User: The target is a putative membrane protein from Pseudomonadaceae: MIRLRNLTYGLLAVGAVTALYRKYADTSQTAPVRFIDAAMLQGLAEIEAARLALERTGNDKVKEFARQMIEDHTAINRELEQLGNSRGYPVAGADSLAPKARDTLLNLRSVQSFDQAYAEHQITAHRKAIDLYRRGTRLDDFDISNFARATQSKMEHHLAMTEQLADELSAGMAPATAADAAATAEVDSGLSSGSPQQNRGDAANPHH

The starting antibody Fv is: VH: QITLKESGPTLVKPTQTLTLTCTVSGFSLTRYYVHWIRQPPGKALEWLGVILGGILTSYNAAFMSRLTITKDNSKNQVVLTMNNMDPVDTATYYCARQDYLYLAFDYWGQGTLVTVSS VL: DIQMTQSPSSLSASVGDRVTITCKASQDLLEPVAWYQQKPGKAPKLLIYDYQKRFTGVPDRFSGSGYGTDFTFTISSLQPEDIATYFCQQDEDDAWTFGQGTKLEIK

A model of the two together, with the target as the first chain:
């Protein structure tokens, strides 16, 4: 679809141009704003979940993962904010999104087996983040779509890290054998983009 | 081939507890989430909830006080428990698989009609 | 909660007609909606997801479009076997919500 700016700023069929401009401007401006708001919310929720993990966990691997999530999602959210600001988009911003981010953690706050629940939460959250950033790659703004592509790759890496963390936590809780758990983990971990699951192009196959 | 099948009682009295089992084949419950969704006769589908792992769940707020979903990955079973049944809970109950990458339900069980009558 | 409102609630059309069904979300959605077909006494079947991707085995006459609050499902040339109820679905707020459905009948 051609951008309205290429079509309209030199053309003067006033009624038709105005209607076409209004349609594209509304859709174009709404879509990037919604993407940035959703992505900022996702990043804030990840930071809040990781802070909760640092309070609740005694497991060094969970702590290391949580610190990485805080670092990466803080950097991602700074870039999202910069993209929105540089374009004058009426994005919600971190302060208005923070209560919603805390609300996404309600199920996680109440569990007794925190480490396992945190890993399960992170798998779900990062599957959603991959889908969100993949949708961002379709936006008509080149800088936003390129950032979304790079960040989608980072979310895929986070998912692989989370899957490995979940496997290690399960092996520590009640392994039948460590060798069996490790063999299962290797098969499952073969789902990264550099090692696609032979069963699927990702739609029917989980992450493995 | 991917299959889901609901099983359990088809008639329940008011105030009793409903327990339904979804038995799956052709995919692993360690990789895919299975949801419970119901449809009252002639009405819209209602999402009930999902178990996201061994312990983490997400439930529809309207049902969360009476709803428990559990799973056993080795038995390929996802179990719905719903307390304090009422005639308005009469519905066809489905289990459905969430697509791994896209947030849609790609495979459904045939459903089981549960009638709640006094 | 995000509400999904379908229109029309029922529709009669002739074989070969173009059929259009709409869903309106109560707030802007970033994610495209999914579309399902449900025949009487049967489970829903996924038709359309991820903007306009057709699920495996779905004929080319089925398509989806829309963004924001307004979503459209189209059957380009209605066939007799398309008698069914059609639903949209959203999941953006972690509360999976379905439209109330559109019953499609052949004249």
């Amino acid at each position: 679809m051609i951008r309205l700016r290429n079509l309209t700023y030199g053309l003067l069929a006033v009624g038709a141009v105005t209607a076409l401009y209004r349609k594209y401007a509304d859709t174009s401006q709404t879509a990037p704003v919604r993407f940035i708001d959703a992505a900022m919310l996702q990043g804030l929720a990840e930071i809040e979940a990781a802070r909760l993990a640092l309070e609740r966990t005694g497991n060094d691997k969970v702590k290391e993962f949580a610190r990485q999530m805080i670092e990466d999602h803080t950097a991602i959210n700074r870039e999202l904010e910069q993209l929105g600001n540089s374009r004058g988009y009426p994005v919600a911003g971190a302060d208005s999104l923070a209560p919603k981010a805390r609300d996404t953690l309600l199920n996680l706050r109440s569990v007794q087996s925190f480490d396992q629940a945190y890993a399960e939460h992170q798998i779900t959250a990062h599957r959603k983040a991959i889908d969100l950033y993949r949708r961002g790659t379709r936006l008509d703004d080149f800088d936003i779509s390129n950032f979304a592509r790079a960040t989608q790759s980072k979310m895929e890496h986070h998912l692989a890290m989370t899957e490995q963390l979940a496997d290690e936590l399960s092996a520590g809780m009640a392994p039948a054998t460590a060798a069996d758990a490790a063999a299962t983990a290797e098969v499952d971990s073969g789902l990264s983009s550099g090692s696609p699951q032979q069963n699927r192009g990702d739609a029917a196959n989980p992450h493995h | 081939q991917i299959t889901l099948k609901e099983s359990g009682p088809t008639l329940v009295k008011p105030t009793q507890t409903l327990t339904l089992t979804c038995t799956v084949s052709g995919f692993s419950l360690t990789r895919y989430y299975v949801h419970w969704i119901r449809q009252p006769p002639g009405k819209a589908l209602e999402w009930l909830g999902v178990i996201l792992g061994g312990i983490l769940t997400s439930y529809n707020a309207a049902f969360m006080s009476r709803l428990t979903i559990t799973k056993d990955n080795s038995k390929n079973q996802v179990v719905l428990t719903m307390n304090n049944m009422d005639p308005v809970d009469t519905a066809t109950y489905y289990c459905a698989r969430q697509d791994y990458l896209y947030l849609a339900f790609d495979y459904w069980g045939q459903g089981t009609l549960v009638t709640v009558s006094s | 909660d995000i509400q999904m409102t379908q229109s029309p609630s029922s529709l009669s059309a002739s074989v070969g007609d173009r059929v259009t069904i709409t869903c309106k979300a109560s707030q802007d959605l970033l994610e495209p909606v999914a579309w399902y077909q449900q025949k009487p006494g049967k489970a829903p079947k996924l038709l359309i997801y991820d903007y306009q991707k057709r699920f495996t085995g779905v004929p080319d006459r089925f398509s989806g479009s829309g963004y924001g609050t307004d979503f459209t499902f189209t059957i380009s040339s209605l066939q007799p076997e398309d008698i069914a109820t059609y639903f949209c679905q959203q999941d953006e707020d972690d509360a999976w919500t379905f439209g109330q459905g559109t019953k499609l009948e052949i004249k």

Where do they meet?

Advisor: Every structure and binding outcome here is a prediction from a modeled interface, not a measurement. H: and L: mark the heavy and light chains, target residues have no prefix, and numbering is sequential along each chain.

The site is mostly helical. CDR-H2 lies against Asn107, Glu120 and Thr124, while CDR-H1 and CDR-H3 meet Arg127. Acidic light-chain residues pair with Arg34, Lys128, Arg134 and Arg138.

User: L:Leu30 rests against Phe35. What does L:Leu30 to Trp do?

Advisor: Predicted affinity falls. The model cannot place this mutant reliably, so its contacts are unknown, though the indole may be too bulky here.

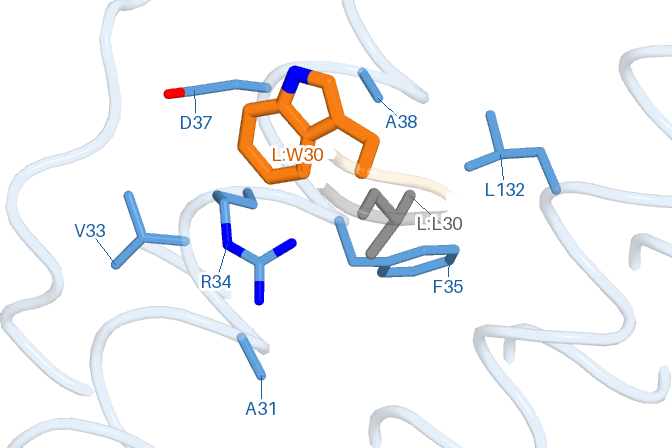
L:Leu30 to Trp, overlaid on the earlier pose near Arg34 and Phe35, with the old side chain gray, the new orange and target residues blue. Dashes in these pictures mark polar contacts in a single prediction; a bond that most other predictions lack is treated as absent in the text.

User: And H:Asp99 to Ala, at a CDR-H3 position without lasting target contact?

Advisor: Predicted binding is far stronger, and this becomes the working design. Alanine also stays off the target, but the pose shifts and H:Leu101 meets Arg127, although L:Asp50 and L:Lys53 approach like charges. A small, uncharged side chain may let the loop settle better.

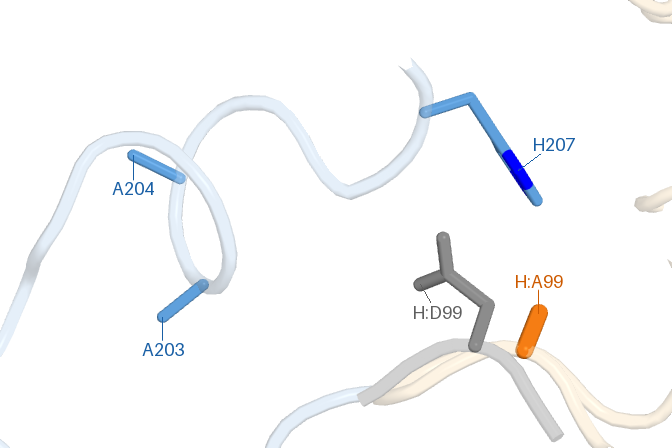
H:Asp99 to Ala, with Ala203, Ala204 and His207.

User: What about H:Ile55 to Leu with H:Ala99 to Asn? The isoleucine touches Ser113, Gln116 and Ala117, and its backbone hydrogen-bonds to Glu120; the alanine has no partner.

Advisor: The pair is disfavored by the calculation. Leucine keeps only Ser113 and asparagine finds no partner, though L:Asp50 gains a salt bridge to Arg135. Either the lost CDR-H2 contacts or renewed polarity in CDR-H3 could be responsible.

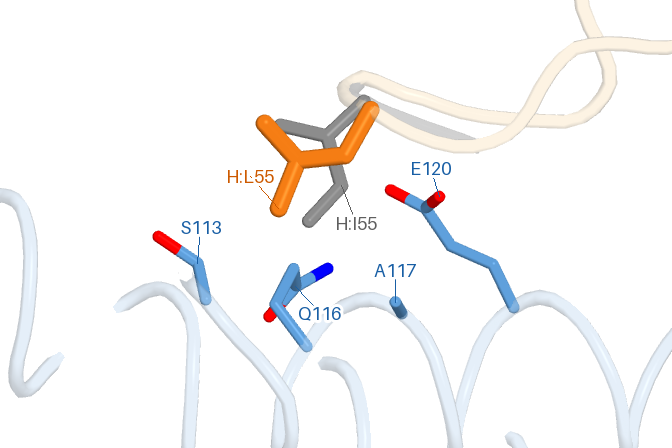
H:Ile55 to Leu, with Ser113, Gln116, Ala117 and Glu120.

User: H:Tyr102 lies against Arg134 and His207. How does H:Tyr102 to Arg fare?

Advisor: Predicted affinity rises, so the edit joins the working design. The arginine still lies against Arg134 despite their like charges, which does not explain the gain. The antibody adopts a different pose, which may fit better overall.

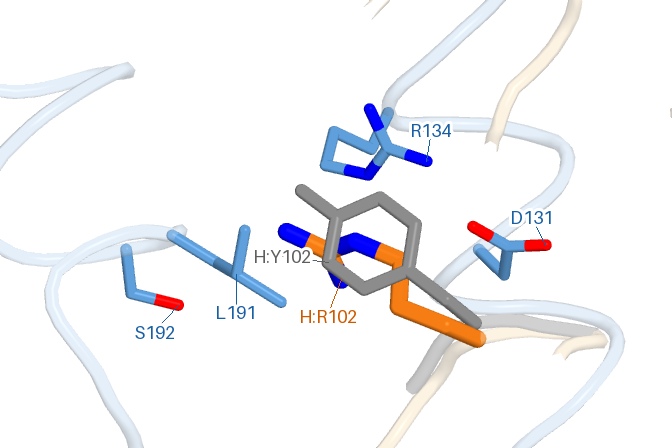
H:Tyr102 to Arg near Asp131 and Arg134, with the old binder overlaid on the new pose.

User: What of H:Leu56 to Phe? The leucine touches Glu120 and His121, with a backbone hydrogen bond to Glu120.

Advisor: This mutant is far less likely to bind, by the model, and no reliable pose emerges. A rigid aromatic ring may not fit where leucine does.

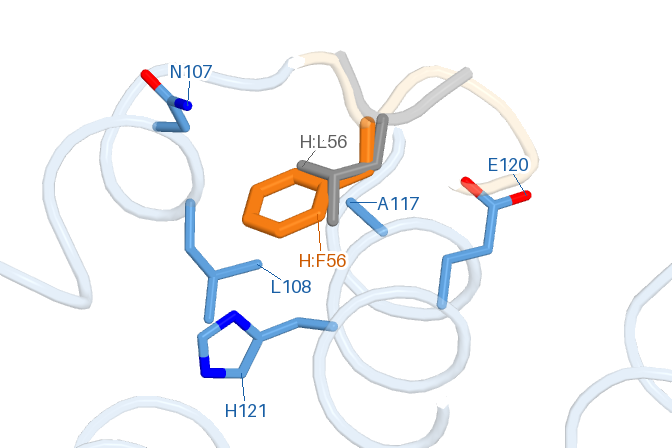
H:Leu56 to Phe, overlaid on the earlier pose near Glu120 and His121.

User: Take H:Ser28 to His with L:Tyr49 to Trp. The CDR-H1 serine grazes Thr184, and the framework tyrosine grazes Ser195.

Advisor: Predicted binding is much weaker. The pose changes, and neither new residue holds a target contact. Added bulk may disturb the neighboring loops, but the two effects cannot be separated.

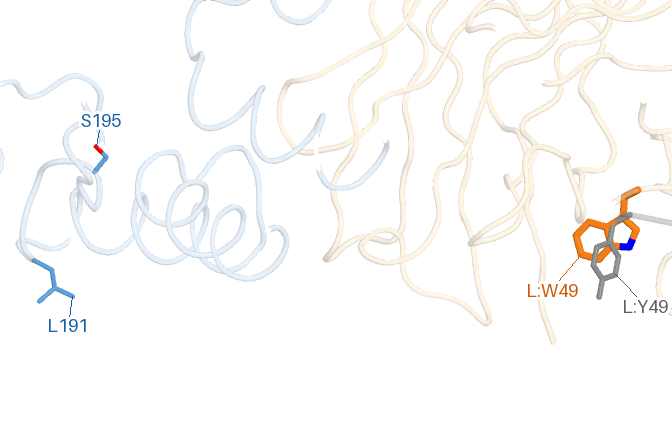
L:Tyr49 to Trp, with Leu191 and Ser195.

User: H:Arg102 sits against Arg134, and L:Glu92 in CDR-L3 forms a salt bridge with Lys100. What about H:Arg102 to His plus L:Glu92 to Lys?

Advisor: Predicted affinity falls sharply. Histidine hydrogen-bonds to Arg134, but the new lysine has no partner, and the salt bridges from L:Asp93 to Lys100 and L:Glu31 to Lys128 also disappear. Reversing a charge that faces Lys100 is a plausible cause, though the histidine may contribute.

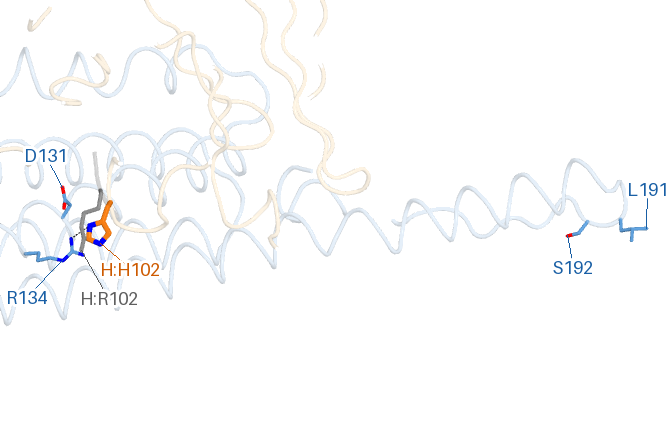
H:Arg102 to His, with Asp131 and Arg134.

User: And H:Leu56 to Gly, removing the side chain beside Glu120 and His121?

Advisor: That is predicted to weaken binding greatly, and the pose is uncertain. Glycine offers no side-chain packing and loosens the backbone. Together with the phenylalanine result, this suggests that leucine's size and shape matter.

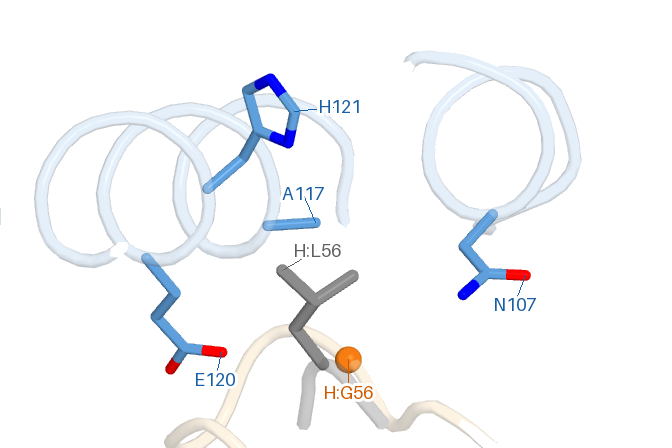
H:Leu56 to Gly, overlaid on the earlier pose near Asn107, Glu120 and His121.

User: What happens with H:Leu52 to Tyr and L:Tyr51 to Asp? The leucine just brushes Thr124, while the CDR-L2 tyrosine rests on Gln29.

Advisor: The calculation favors the pair, and both enter the working design. H:Tyr52 lies against Thr124, and L:Asp51 forms a salt bridge with Arg34, which L:Asp28 releases. The H:Gly53 backbone also gains a hydrogen bond to Glu120. Fuller packing and charge pairing may both help, but neither edit is tested alone.

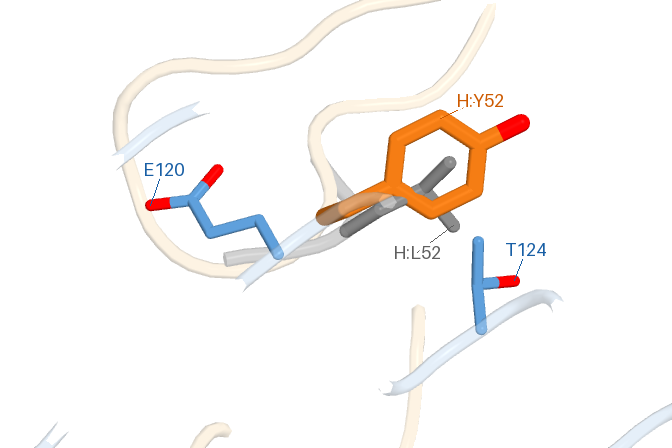
H:Leu52 to Tyr, with Glu120 and Thr124.

User: Given that backbone bond to Glu120, what does H:Gly53 to Ala do?

Advisor: Predicted binding is weaker. Alanine touches Glu120 but loses the hydrogen bond, and L:Asp91 loses its salt bridge to Lys128. The methyl group may push the loop out of bonding position.

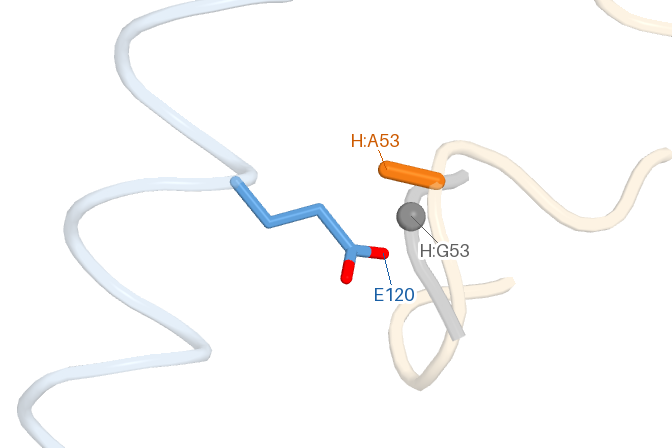
H:Gly53 to Ala, with Glu120.

User: H:Tyr32 in CDR-H1 has no consistent target partner. How about H:Tyr32 to Asn?

Advisor: Predicted affinity is about the same, so tyrosine stays. Asparagine is likewise unengaged, while neighboring H:Tyr33 trades packing against Arg127 for a hydrogen bond to it.

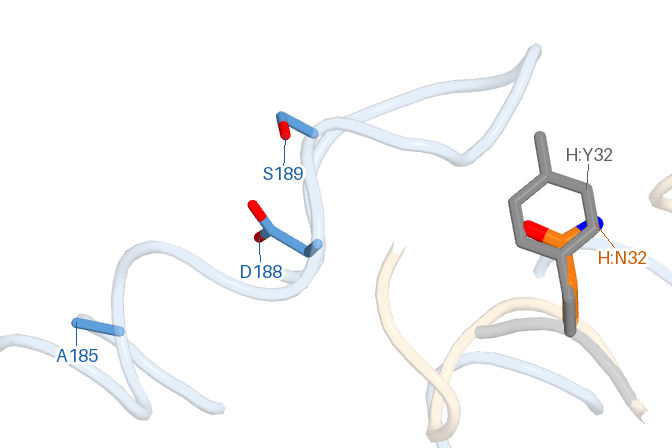
H:Tyr32 to Asn, with Ala185, Asp188 and Ser189.

User: And H:Tyr32 to Ser, at that same unengaged position?

Advisor: Again the prediction hardly moves, and the edit is not kept. Serine finds no partner. Arg127 gains a bond to the H:Thr30 backbone but loses its packing with H:Tyr33, and CDR-L3 loses some contact with the target's lysines. The position seems tolerant.

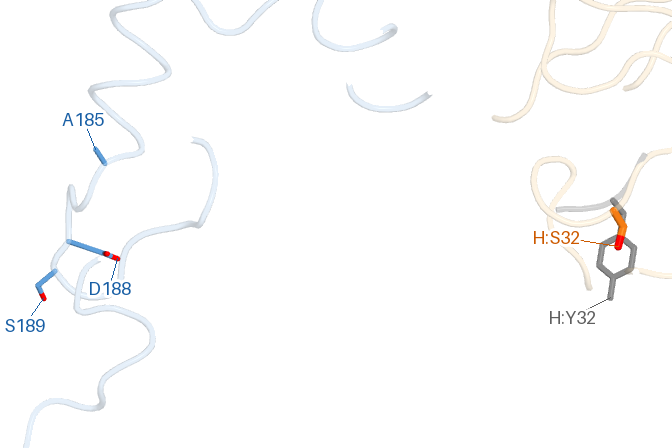
H:Tyr32 to Ser, with Ala185, Asp188 and Ser189.

User: L:Asp91 and L:Glu92 form salt bridges with Lys128 and Lys100, respectively. What about L:Asp91 to Gln with L:Glu92 to Gln?

Advisor: Predicted binding is essentially unchanged, and the working design stands. L:Gln91 hydrogen-bonds to Lys128, while L:Gln92 only skims Lys100. Neutral polar residues appear acceptable here, perhaps helped by new heavy-chain contacts with Arg127 and Ser113.

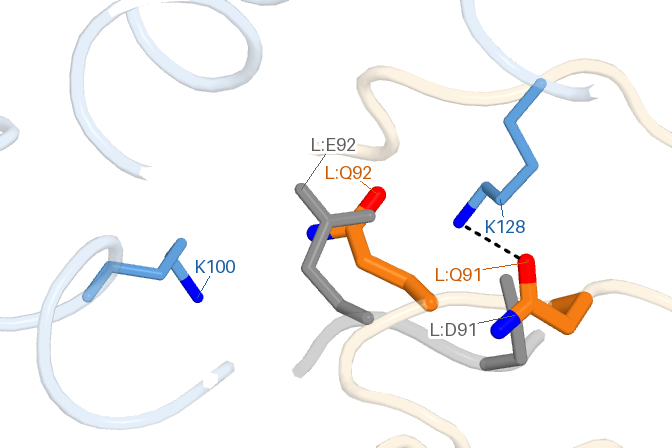
L:Asp91 to Gln and L:Glu92 to Gln, with Lys100 and Lys128.

User: What of H:Thr57 to Asn, where the backbone hydrogen-bonds to Asn107?

Advisor: The calculation has no clear preference, so threonine remains. Asparagine keeps the same backbone bond, which probably explains why the swap matters little.

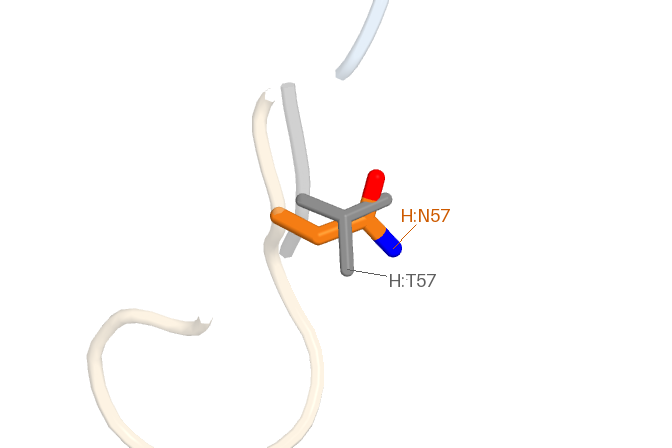
H:Thr57 to Asn, with no target residue near enough to draw.

User: L:Tyr49 now makes no lasting target contact. What does L:Tyr49 to Arg do?

Advisor: It is strongly disfavored by the calculation. Arginine has no target partner either, so direct contacts do not explain the loss. The pose changes, as in the mutant with tryptophan here, suggesting that this tyrosine may support the binding loops.

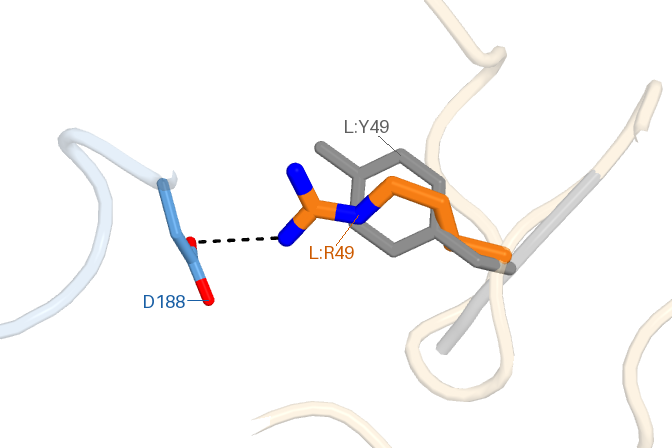
L:Tyr49 to Arg near Asp188, with the old binder overlaid on the new pose.

User: Consider H:Tyr32 to Asn with H:Leu103 to Ser. The tyrosine is unengaged, and the CDR-H3 leucine leans on Lys128.

Advisor: Predicted affinity falls. Asparagine remains off the target, and serine only grazes Asp131. Since the asparagine edit alone is neutral, the serine is the likelier cause, perhaps through lost packing along the lysine's hydrocarbon stem.

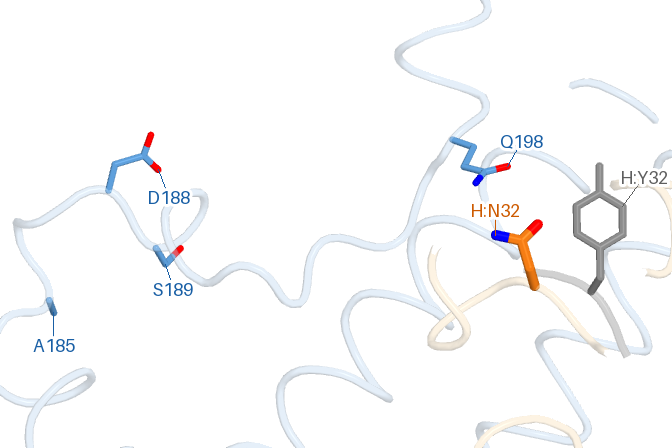
H:Tyr32 to Asn, with Ala185, Asp188, Ser189 and Gln198.

User: How about H:Ile55 to Val with L:Gln52 to Asp? The isoleucine touches Gln116, Ala117 and Glu120, and the CDR-L2 glutamine brushes Arg138.

Advisor: Predicted affinity holds about level, and neither edit is kept. Valine retains Gln116, Ala117 and the backbone bond to Glu120, possibly because it branches at the beta carbon as isoleucine does. The aspartate finds no partner, and L:Asp50 loses its salt bridge to Arg138.

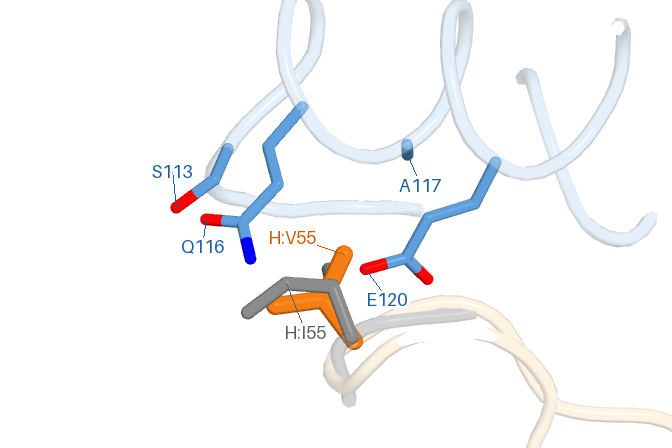
H:Ile55 to Val, with Gln116, Ala117 and Glu120.

User: Which design is best overall?

Advisor: The working design carrying H:Asp99 to Ala, H:Tyr102 to Arg, H:Leu52 to Tyr and L:Tyr51 to Asp. Its predicted binding is far stronger than the start's, and its interface is confidently modeled.

Its sequence is: VH: QITLKESGPTLVKPTQTLTLTCTVSGFSLTRYYVHWIRQPPGKALEWLGVIYGGILTSYNAAFMSRLTITKDNSKNQVVLTMNNMDPVDTATYYCARQAYLRLAFDYWGQGTLVTVSS VL: DIQMTQSPSSLSASVGDRVTITCKASQDLLEPVAWYQQKPGKAPKLLIYDDQKRFTGVPDRFSGSGYGTDFTFTISSLQPEDIATYFCQQDEDDAWTFGQGTKLEIK

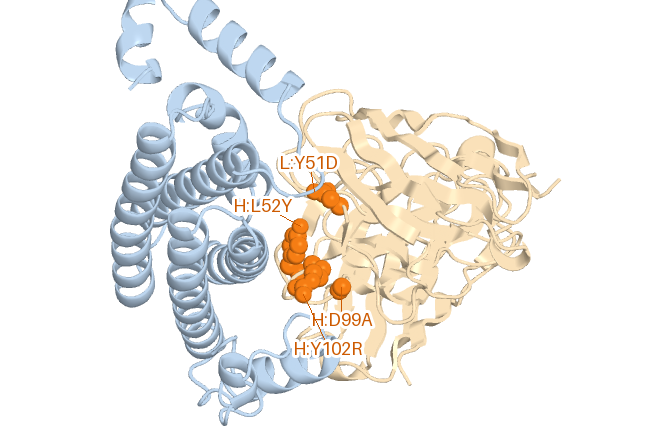
The whole final complex, with the target pale blue, the binder pale orange and side chains that differ from the start as orange spheres.

User: What does this target want from a binder?

Advisor: The predictions favor a closely fitted CDR-H2 whose backbone bonds to Glu120 and Asn107. That means glycine at H:53, leucine at H:56 and probably a beta-branched residue at H:55. Tyrosine at H:52, against Thr124, is favored together with aspartate at L:51, facing Arg34.

In CDR-H3, they favor small, nonpolar alanine at H:99 and arginine at H:102, which pairs with Asp131 in the final model. H:Tyr100, H:Leu101 and H:Leu103 supply hydrophobic packing around Arg127 and Lys128. Acidic light-chain residues complement Lys100, Lys128 and Arg138, although glutamines at L:91 and L:92 are tolerated, as are the tested swaps at H:32 and H:57.

The predictions argue against tryptophan at L:30, phenylalanine or glycine at H:56, alanine at H:53, and replacing L:Tyr49 despite its lack of steady contact. Paired edits also suggest avoiding a positive charge at L:92 and a small polar residue at H:103.